Student: The target is an XRE family transcriptional regulator from Actinomycetes: MADASPEYLSIYGTLFLAGAVAAARDEDRAAVRAYLEEADESARRLGGDANHLWTAFGPTNVAIHRVTTAMDLGDVQVAIDLGPQLDTSALPTERRVRHAMETARALSAWNRTDEALSTLLDAERIAPEQVRHHALSRRFVQTWMRRGRRKPSFELAGLAQRVHVTASPL

The starting binder is a nanobody, numbered sequentially along its chain: EVQLVESGGGLVQPGGSLRLSCAASDYSSNFDIMGWYRQAPGKGREFVAAITRDGKPVYADSVKGRFTISRDNSKNTVYLQMNSLRAEDTAVYYCAAIDTSGGFSEYWGQGTQVTVSS

Modelled complex:
């Protein structure tokens, strides 16, 4: 076995994570499993989370992609079992917010709307501008306002204003 | 929306060469990584080669020394020069582009067939 550089392991792992997402969208469960295993082995050899060549690759990013592929395969319970437990504090802000939005998507799909809202509000505290300008944030708020009764909660109404989803009442 | 369009595939004899190209249609994105995968009949998709925005290539061991990847950032295009082709290189070759900003986005082409046969 040849020793692989951290750059090689990071690119290799990242490319298999991309492959796993594509395979999940094709509903190819065997390929998803195989690709995540390849990425996981690369992450183990890398030895920890890193940011070689701007990949932010490592064991945590593999775990994030397990959540993403579970959602793409319709395995929502798997995603809500894994997503909220994952500690992303060592990752770049962009990845933490992306994961939080995937977790919120899973919770929302399972009709756990209050938990989904709490997850998105936590992400907003970490990166206000990223969350407030993200198109998915507006879609979440629109969806949650439709599910609720006539008056949204104080927290939902505040978020709606910050992401500019007040035009419907206007 | 980003679309990746591959070209350059075909039928070639062992020992021959082909050059694949893949152009991205969305000019608003700079892809951090562009690359190639391949899939032979009945097998899983296999990494072939990738290249970073600053030109650092990575190759699978099975193609190292025979294939050369390059990119032209002004055209959002990646190229794969394939030399000394062998029967085991027969596959559908897929282009991939990865944008690691904003959390990770990946895009795939539809694939181009490469057949190496006597």
């Amino acid at each position: 076995m040849a020793d692989a550089s951290p750059e090689y392991l990071s690119i290799y792992g990242t490319l298999f994570l991309a492959g796993a997402v594509a395979a999940a969208r094709d509903e190819d469960r065997a390929a998803v499993r195989a690709y995540l295993e390849e990425a996981d082995e690369s992450a183990r050899r890398l030895g920890g989370d890193a940011n070689h060549l701007w990949t932010a690759f490592g064991p945590t990013n593999v775990a994030i992609h397990r959540v993403t592929t579970a959602m793409d395969l319709g395995d929502v319970q798997v995603a809500i079992d894994l997503g909220p437990q994952l500690d992303t504090s060592a990752l770049p802000t962009e990845r933490r917010v992306r994961h939080a939005m995937e977790t919120a998507r899973a919770l929302s799909a399972w009709n756990r709307t209050d938990e989904a809202l709490s997850t998105l509000l936590d992400a907003e505290r970490i990166a206000p501008e990223q969350v407030r300008h993200h198109a998915l944030s507006r879609r979440f708020v629109q969806t949650w306002m439709r599910r609720g009764r006539r008056k949204p909660s104080f927290e939902l109404a505040g978020l709606a204003q910050r992401v500019h989803v007040t035009a419907s009442p206007l | 929306e980003v679309q990746l369009v591959e070209s350059g595939g075909g039928l070639v004899q062992p020992g021959g060469s082909l050059r694949l190209s893949c152009a991205a249609s969305d000019y608003s994105s700079n892809f951090d990584i562009m690359g190639w995968y391949r899939q032979a009949p009945g097998k899983g998709r296999e990494f072939v080669a990738a290249i970073t925005r600053d030109g650092k290539p990575v190759y699978a061991d099975s193609v190292k020394g025979r294939f050369t990847i390059s990119r032209d950032n002004s055209k959002n295009t990646v190229y794969l020069q394939m030399n000394s082709l062998r029967a085991e290189d027969t596959a559908v070759y897929y282009c991939a582009a990865i944008d690691t900003s904003g959390g990770f986005s990946e895009y795939w082409g539809q694939g181009t067939q490469v057949t190496v046969s006597s």

How does it sit?

Tutor: Both the structures and the effects on binding are computed from a model, not measured. The nanobody lies against a mostly helical surface. Its framework residues Tyr37, Phe47 and Ala50 gather around target Leu15, while Ile33 in CDR1 and Thr52 and Val58 in CDR2 cover target Ile11. In CDR3, Phe104 packs beside target Ala18, and Glu106 forms a salt bridge with target Arg25. Each mutant is built on the best design so far, which we call the parent.

Student: What does T52E do?

Tutor: Binder Thr52 rests against target Ile11 and Leu53. With glutamate there, the modelled interface deteriorates. No reliable pose emerges, but a charge probably sits poorly between those hydrophobic side chains.

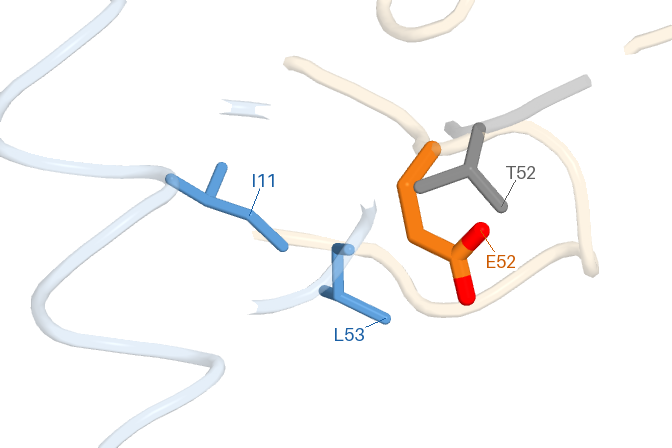
T52E beside target Ile11 and Leu53, with the old side chain gray, the new one orange and target residues blue. Only one of the repeated predictions is pictured each time, with dashes for its possible hydrogen bonds; the text follows the consensus of the predictions, so the two can differ.

Student: And S29F+F104W+E106D?

Tutor: Ser29 in CDR1 has no steady contact. Phe104 touches target Thr14, Ala18, His65 and Arg95, and Glu106 meets target Val21 as well as Arg25. The modelled interface deteriorates. With the pose uncertain and the replacements made together, this mutant cannot tell us which is responsible.

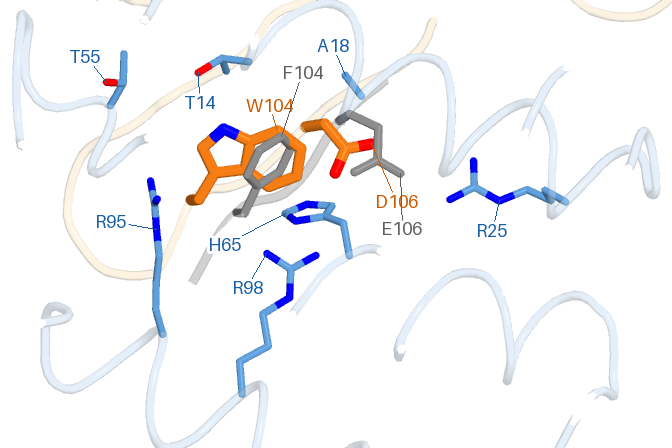
F104W and E106D, with target residues including Thr14, Ala18, Arg25 and His65.

Student: What about I98L?

Tutor: Ile98 in CDR3 lies against target Thr14 and Ala18. Leucine improves the modelled interface, so this mutant becomes the parent. Leu98 packs only against Ala18, and the backbone of binder Gly102 gains a hydrogen bond to target Arg95. Moving the side chain's branch away from the backbone may let the loop settle better.

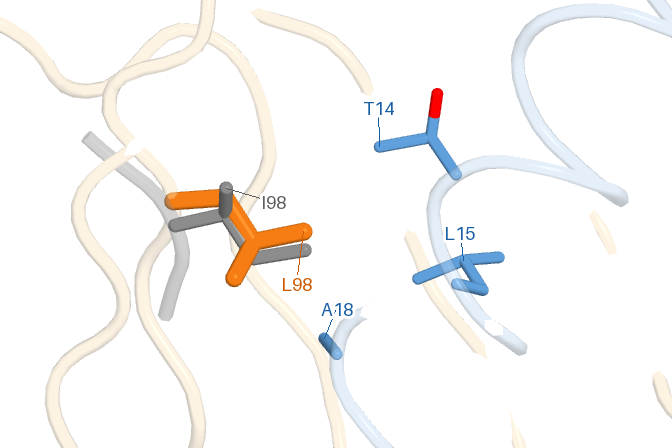
I98L with target Thr14, Leu15 and Ala18.

Student: How does E106D fare alone?

Tutor: Glu106 touches target Val21 and pairs with Arg25. When it is shortened, the modelled interface deteriorates sharply. Asp106 keeps the salt bridge but loses Val21, and the backbone bonds from binder Gly102 and Gly103 to target Arg95 and Arg98 disappear. Charge alone seems insufficient: glutamate's extra carbon probably lets it reach Arg25 without displacing the loop.

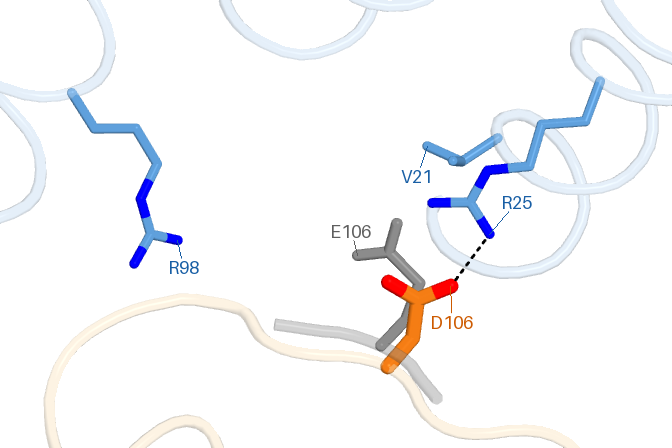
E106D with target Val21, Arg25 and Arg98.

Student: What happens with D32N?

Tutor: Asp32 in CDR1 just grazes target Trp54. The modelled interface holds about level, and the parent stays. Asn32 hydrogen-bonds to the backbone of target Leu53 and Trp54, but those bonds may only replace ones made with water.

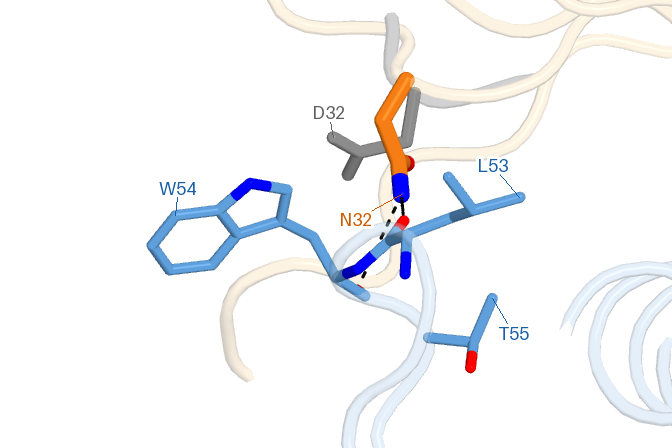
D32N with target Leu53, Trp54 and Thr55.

Student: And G103Y?

Tutor: Gly103 in CDR3 bonds to target Arg98 through its backbone. Here the modelled interface deteriorates. Tyrosine packs against Arg98 instead, while binder Gly102 loses its bond to target Arg95 and binder Phe104 leaves target His65. The loop may depend on glycine's small size and flexibility.

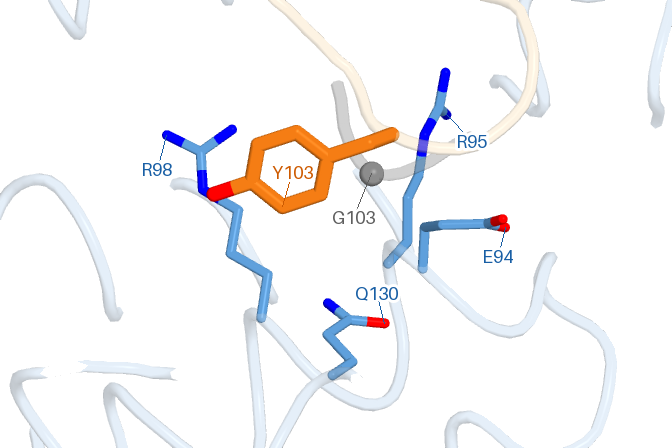
G103Y with target Glu94, Arg95, Arg98 and Gln130.

Student: What does D54Y change?

Tutor: Binder Asp54, in CDR2, hardly reaches target Leu53. The replacement makes the modelled interface deteriorate. Tyrosine does pack against Leu53, so the contacts leave this result unexplained.

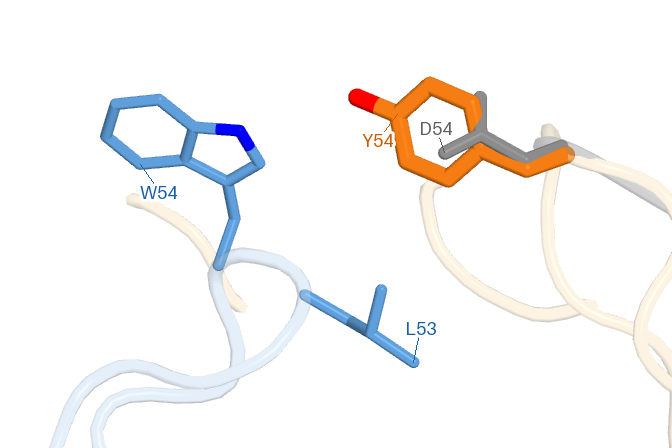
D54Y with target Leu53 and Trp54.

Student: How about A50G?

Tutor: Ala50 in CDR2 sits against target Leu15. Without its methyl group the modelled interface improves, and Gly50 joins Leu98 in the parent. Glycine only brushes Leu15, but binder Ile33 now packs there. Relative to the previous parent, binder Phe47 also gains contact with target Phe16 and a backbone hydrogen bond to target Tyr35. The freed space probably lets these neighbours close in.

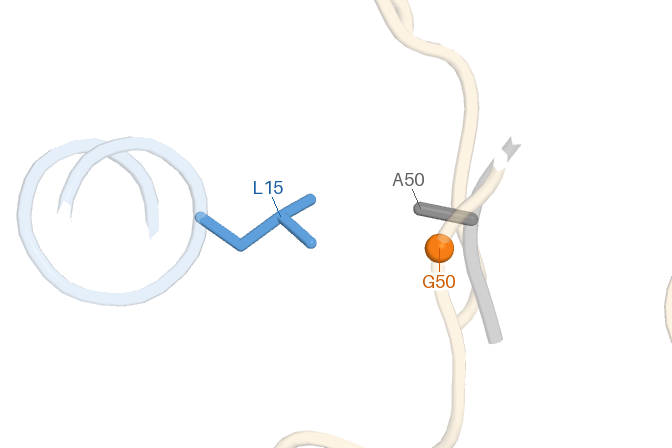
A50G with target Leu15.

Student: What comes of K56T+L98F+E106G?

Tutor: Lys56 in CDR2 skims target Glu7, Leu98 touches target Ala18, and Glu106 holds target Val21 and Arg25. There is a large deterioration in the modelled interface. Thr56 grazes target Leu53 and Phe98 packs against target Thr14 and Ala18, but Gly106 cannot form the salt bridge. Binder Arg45 also loses its links to target Asp26 and Tyr35, and binder Thr100 its bond to target Trp54. Given E106D, losing glutamate is a likely contributor, though it is not isolated here.

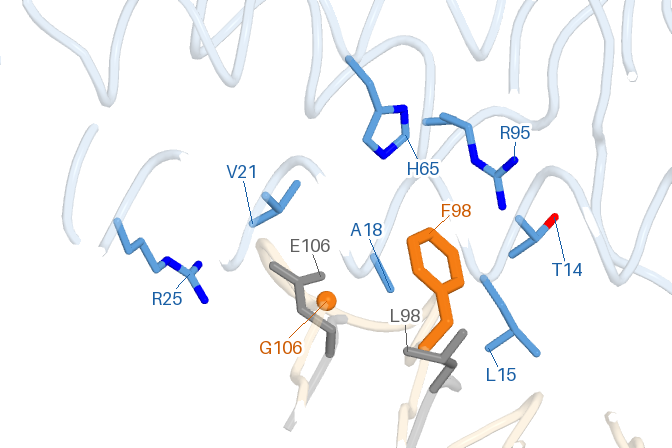
L98F and E106G, with target residues including Thr14, Ala18, Val21 and Arg25.

Student: And G50E?

Tutor: Gly50 makes only faint contact with target Leu15. The modelled interface deteriorates severely, and the mutant has no dependable pose. Glutamate presumably forces bulk and charge into a hydrophobic spot where even alanine does less well than glycine.

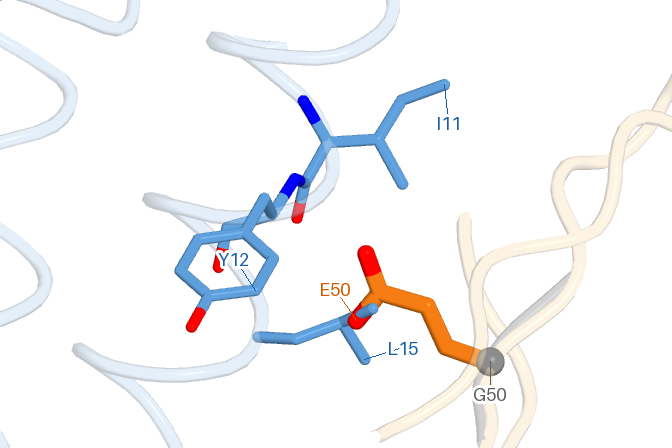
G50E laid onto the parent's pose, with target Ile11, Tyr12 and Leu15.

Student: What about S28T+D32N+K56L?

Tutor: In this parent, Ser28 and Asp32 of CDR1 have no lasting contact, and Lys56 just reaches target Glu7. The modelled interface improves, and all three replacements are carried forward. Thr28 still lacks a steady partner, Asn32 bonds to the backbone of target Leu53, and Leu56 packs against Glu7. Binder Phe104 also picks up target Leu17. Since D32N alone changes little in an earlier parent, Leu56 is a plausible contributor, but the gain can be assigned only to the set.

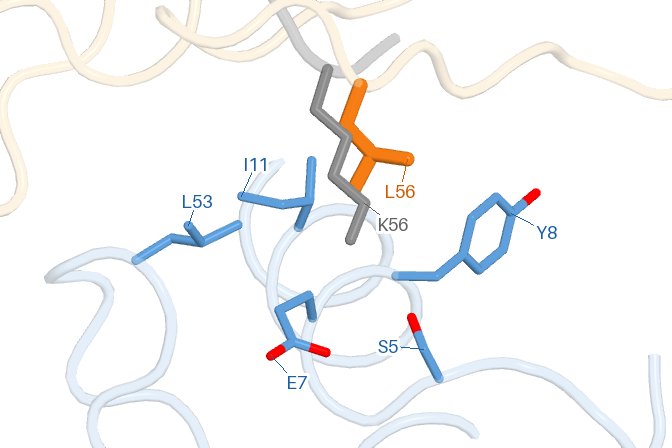
K56L with target residues including Glu7, Tyr8 and Ile11.

Student: How does G50L+S101W+F104E fare?

Tutor: Gly50 brushes target Leu15, and Ser101 in CDR3 brushes target Trp54. Phe104 nestles among target Thr14, Leu17, Ala18, His65 and Arg95, with a backbone bond to Arg98. The modelled interface deteriorates greatly, leaving no trustworthy pose. Crowding at position 50 and exchanging a well-packed ring for a charge are both plausible causes, and the tryptophan cannot be ruled out.

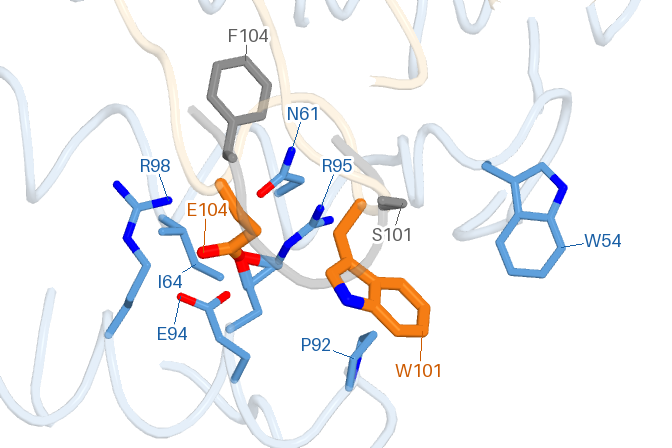
F104E and S101W, with target residues including Trp54, Asn61, Arg95 and Arg98.

Student: What does S105D do?

Tutor: Ser105 in CDR3 lightly touches target Arg98. The modelled interface is essentially unchanged, so serine stays. Aspartate forms a salt bridge with Arg98 but also lies near target Glu94, and attraction and repulsion may cancel.

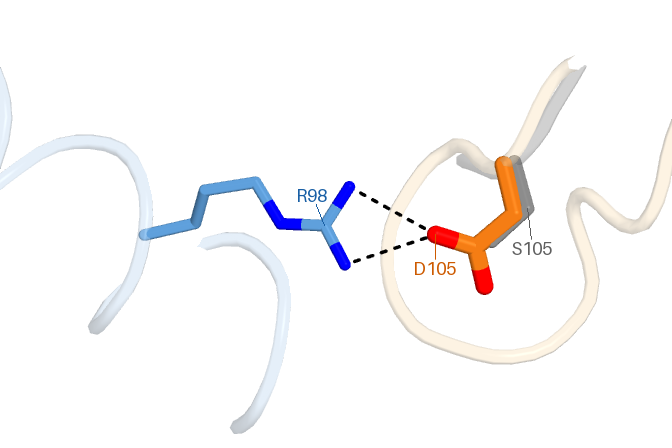
S105D with target Arg98.

Student: And P57I?

Tutor: Pro57 in CDR2 has a glancing contact with target Tyr8. The modelled interface remains much the same, and the parent keeps proline. Isoleucine is similarly peripheral, which may be why it matters little, although binder Leu56 gains packing against target Tyr8 and Ile11.

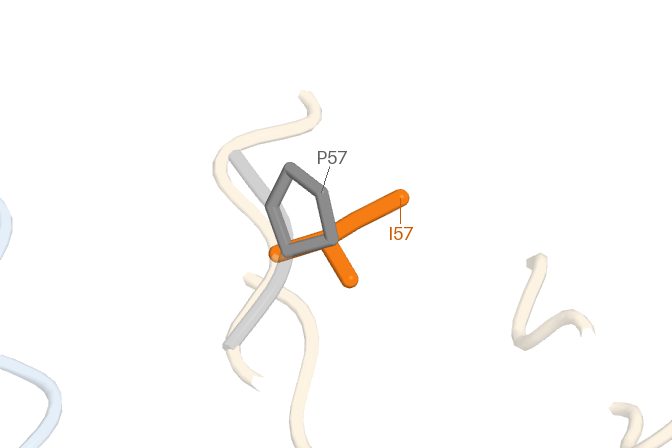
P57I, with no target residue close enough to be drawn.

Student: What about F104W alone?

Tutor: Phe104 contacts target Thr14, Leu17, Ala18, His65 and Arg95, and its backbone bonds to Arg98. With tryptophan the modelled interface holds roughly steady, so phenylalanine remains. The larger ring keeps all those partners except Arg95, which also loses its bond from binder Gly102. The site appears to accept either aromatic side chain.

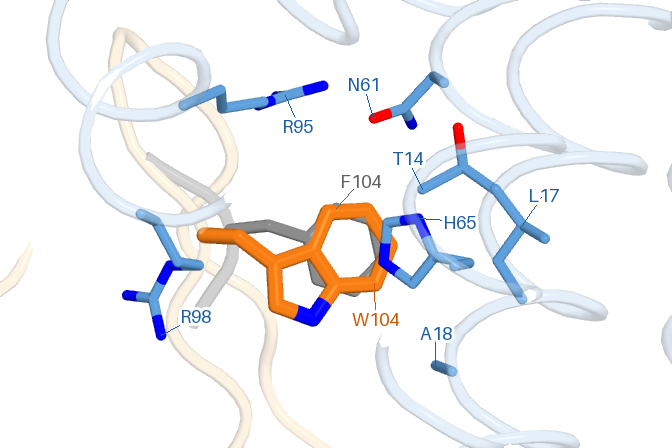
F104W with target residues including Thr14, Leu17, Ala18 and His65.

Student: Which design comes out best overall?

Tutor: The one carrying S28T+D32N+A50G+K56L+I98L: EVQLVESGGGLVQPGGSLRLSCAASDYTSNFNIMGWYRQAPGKGREFVAGITRDGLPVYADSVKGRFTISRDNSKNTVYLQMNSLRAEDTAVYYCAALDTSGGFSEYWGQGTQVTVSS

Its modelled interface is greatly improved over the start and is predicted with confidence.

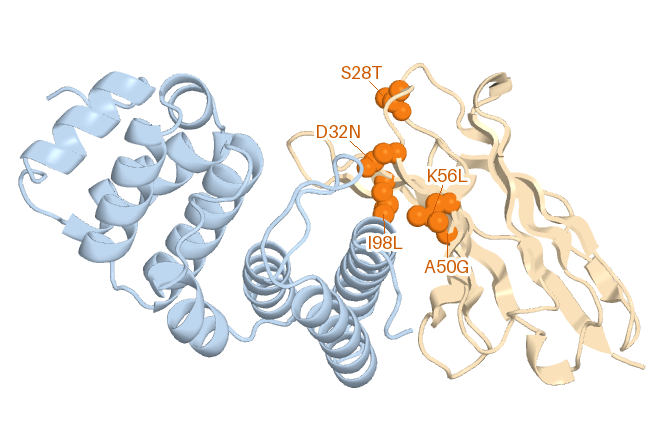
The whole final complex, with the target pale blue, the binder pale orange and side chains that differ from the start as orange spheres.

Student: So what does this target want from a binder?

Tutor: The predictions favor close hydrophobic cover of target Ile11, Leu15 and Ala18, supplied by binder Ile33, Phe47, Val58, Leu98 and an aromatic ring at 104. Glycine at 50 seems to make room for that fit. Around it, binder Tyr37, Arg45 and Thr100 provide hydrogen bonds, while Gly102 and Gly103 bring their backbone to target Arg95. At binder position 106, glutamate offers both the charge for target Arg25 and the length to pack against Val21. Binder Thr28, Asn32 and Leu56 are favored as a group.

The predictions argue against glutamate at binder positions 50 or 52, tyrosine at 54 or 103, and a shorter side chain at 106. Extra contacts at the rim often bring no gain, so judge a replacement by what its neighbours keep as well as by what it touches.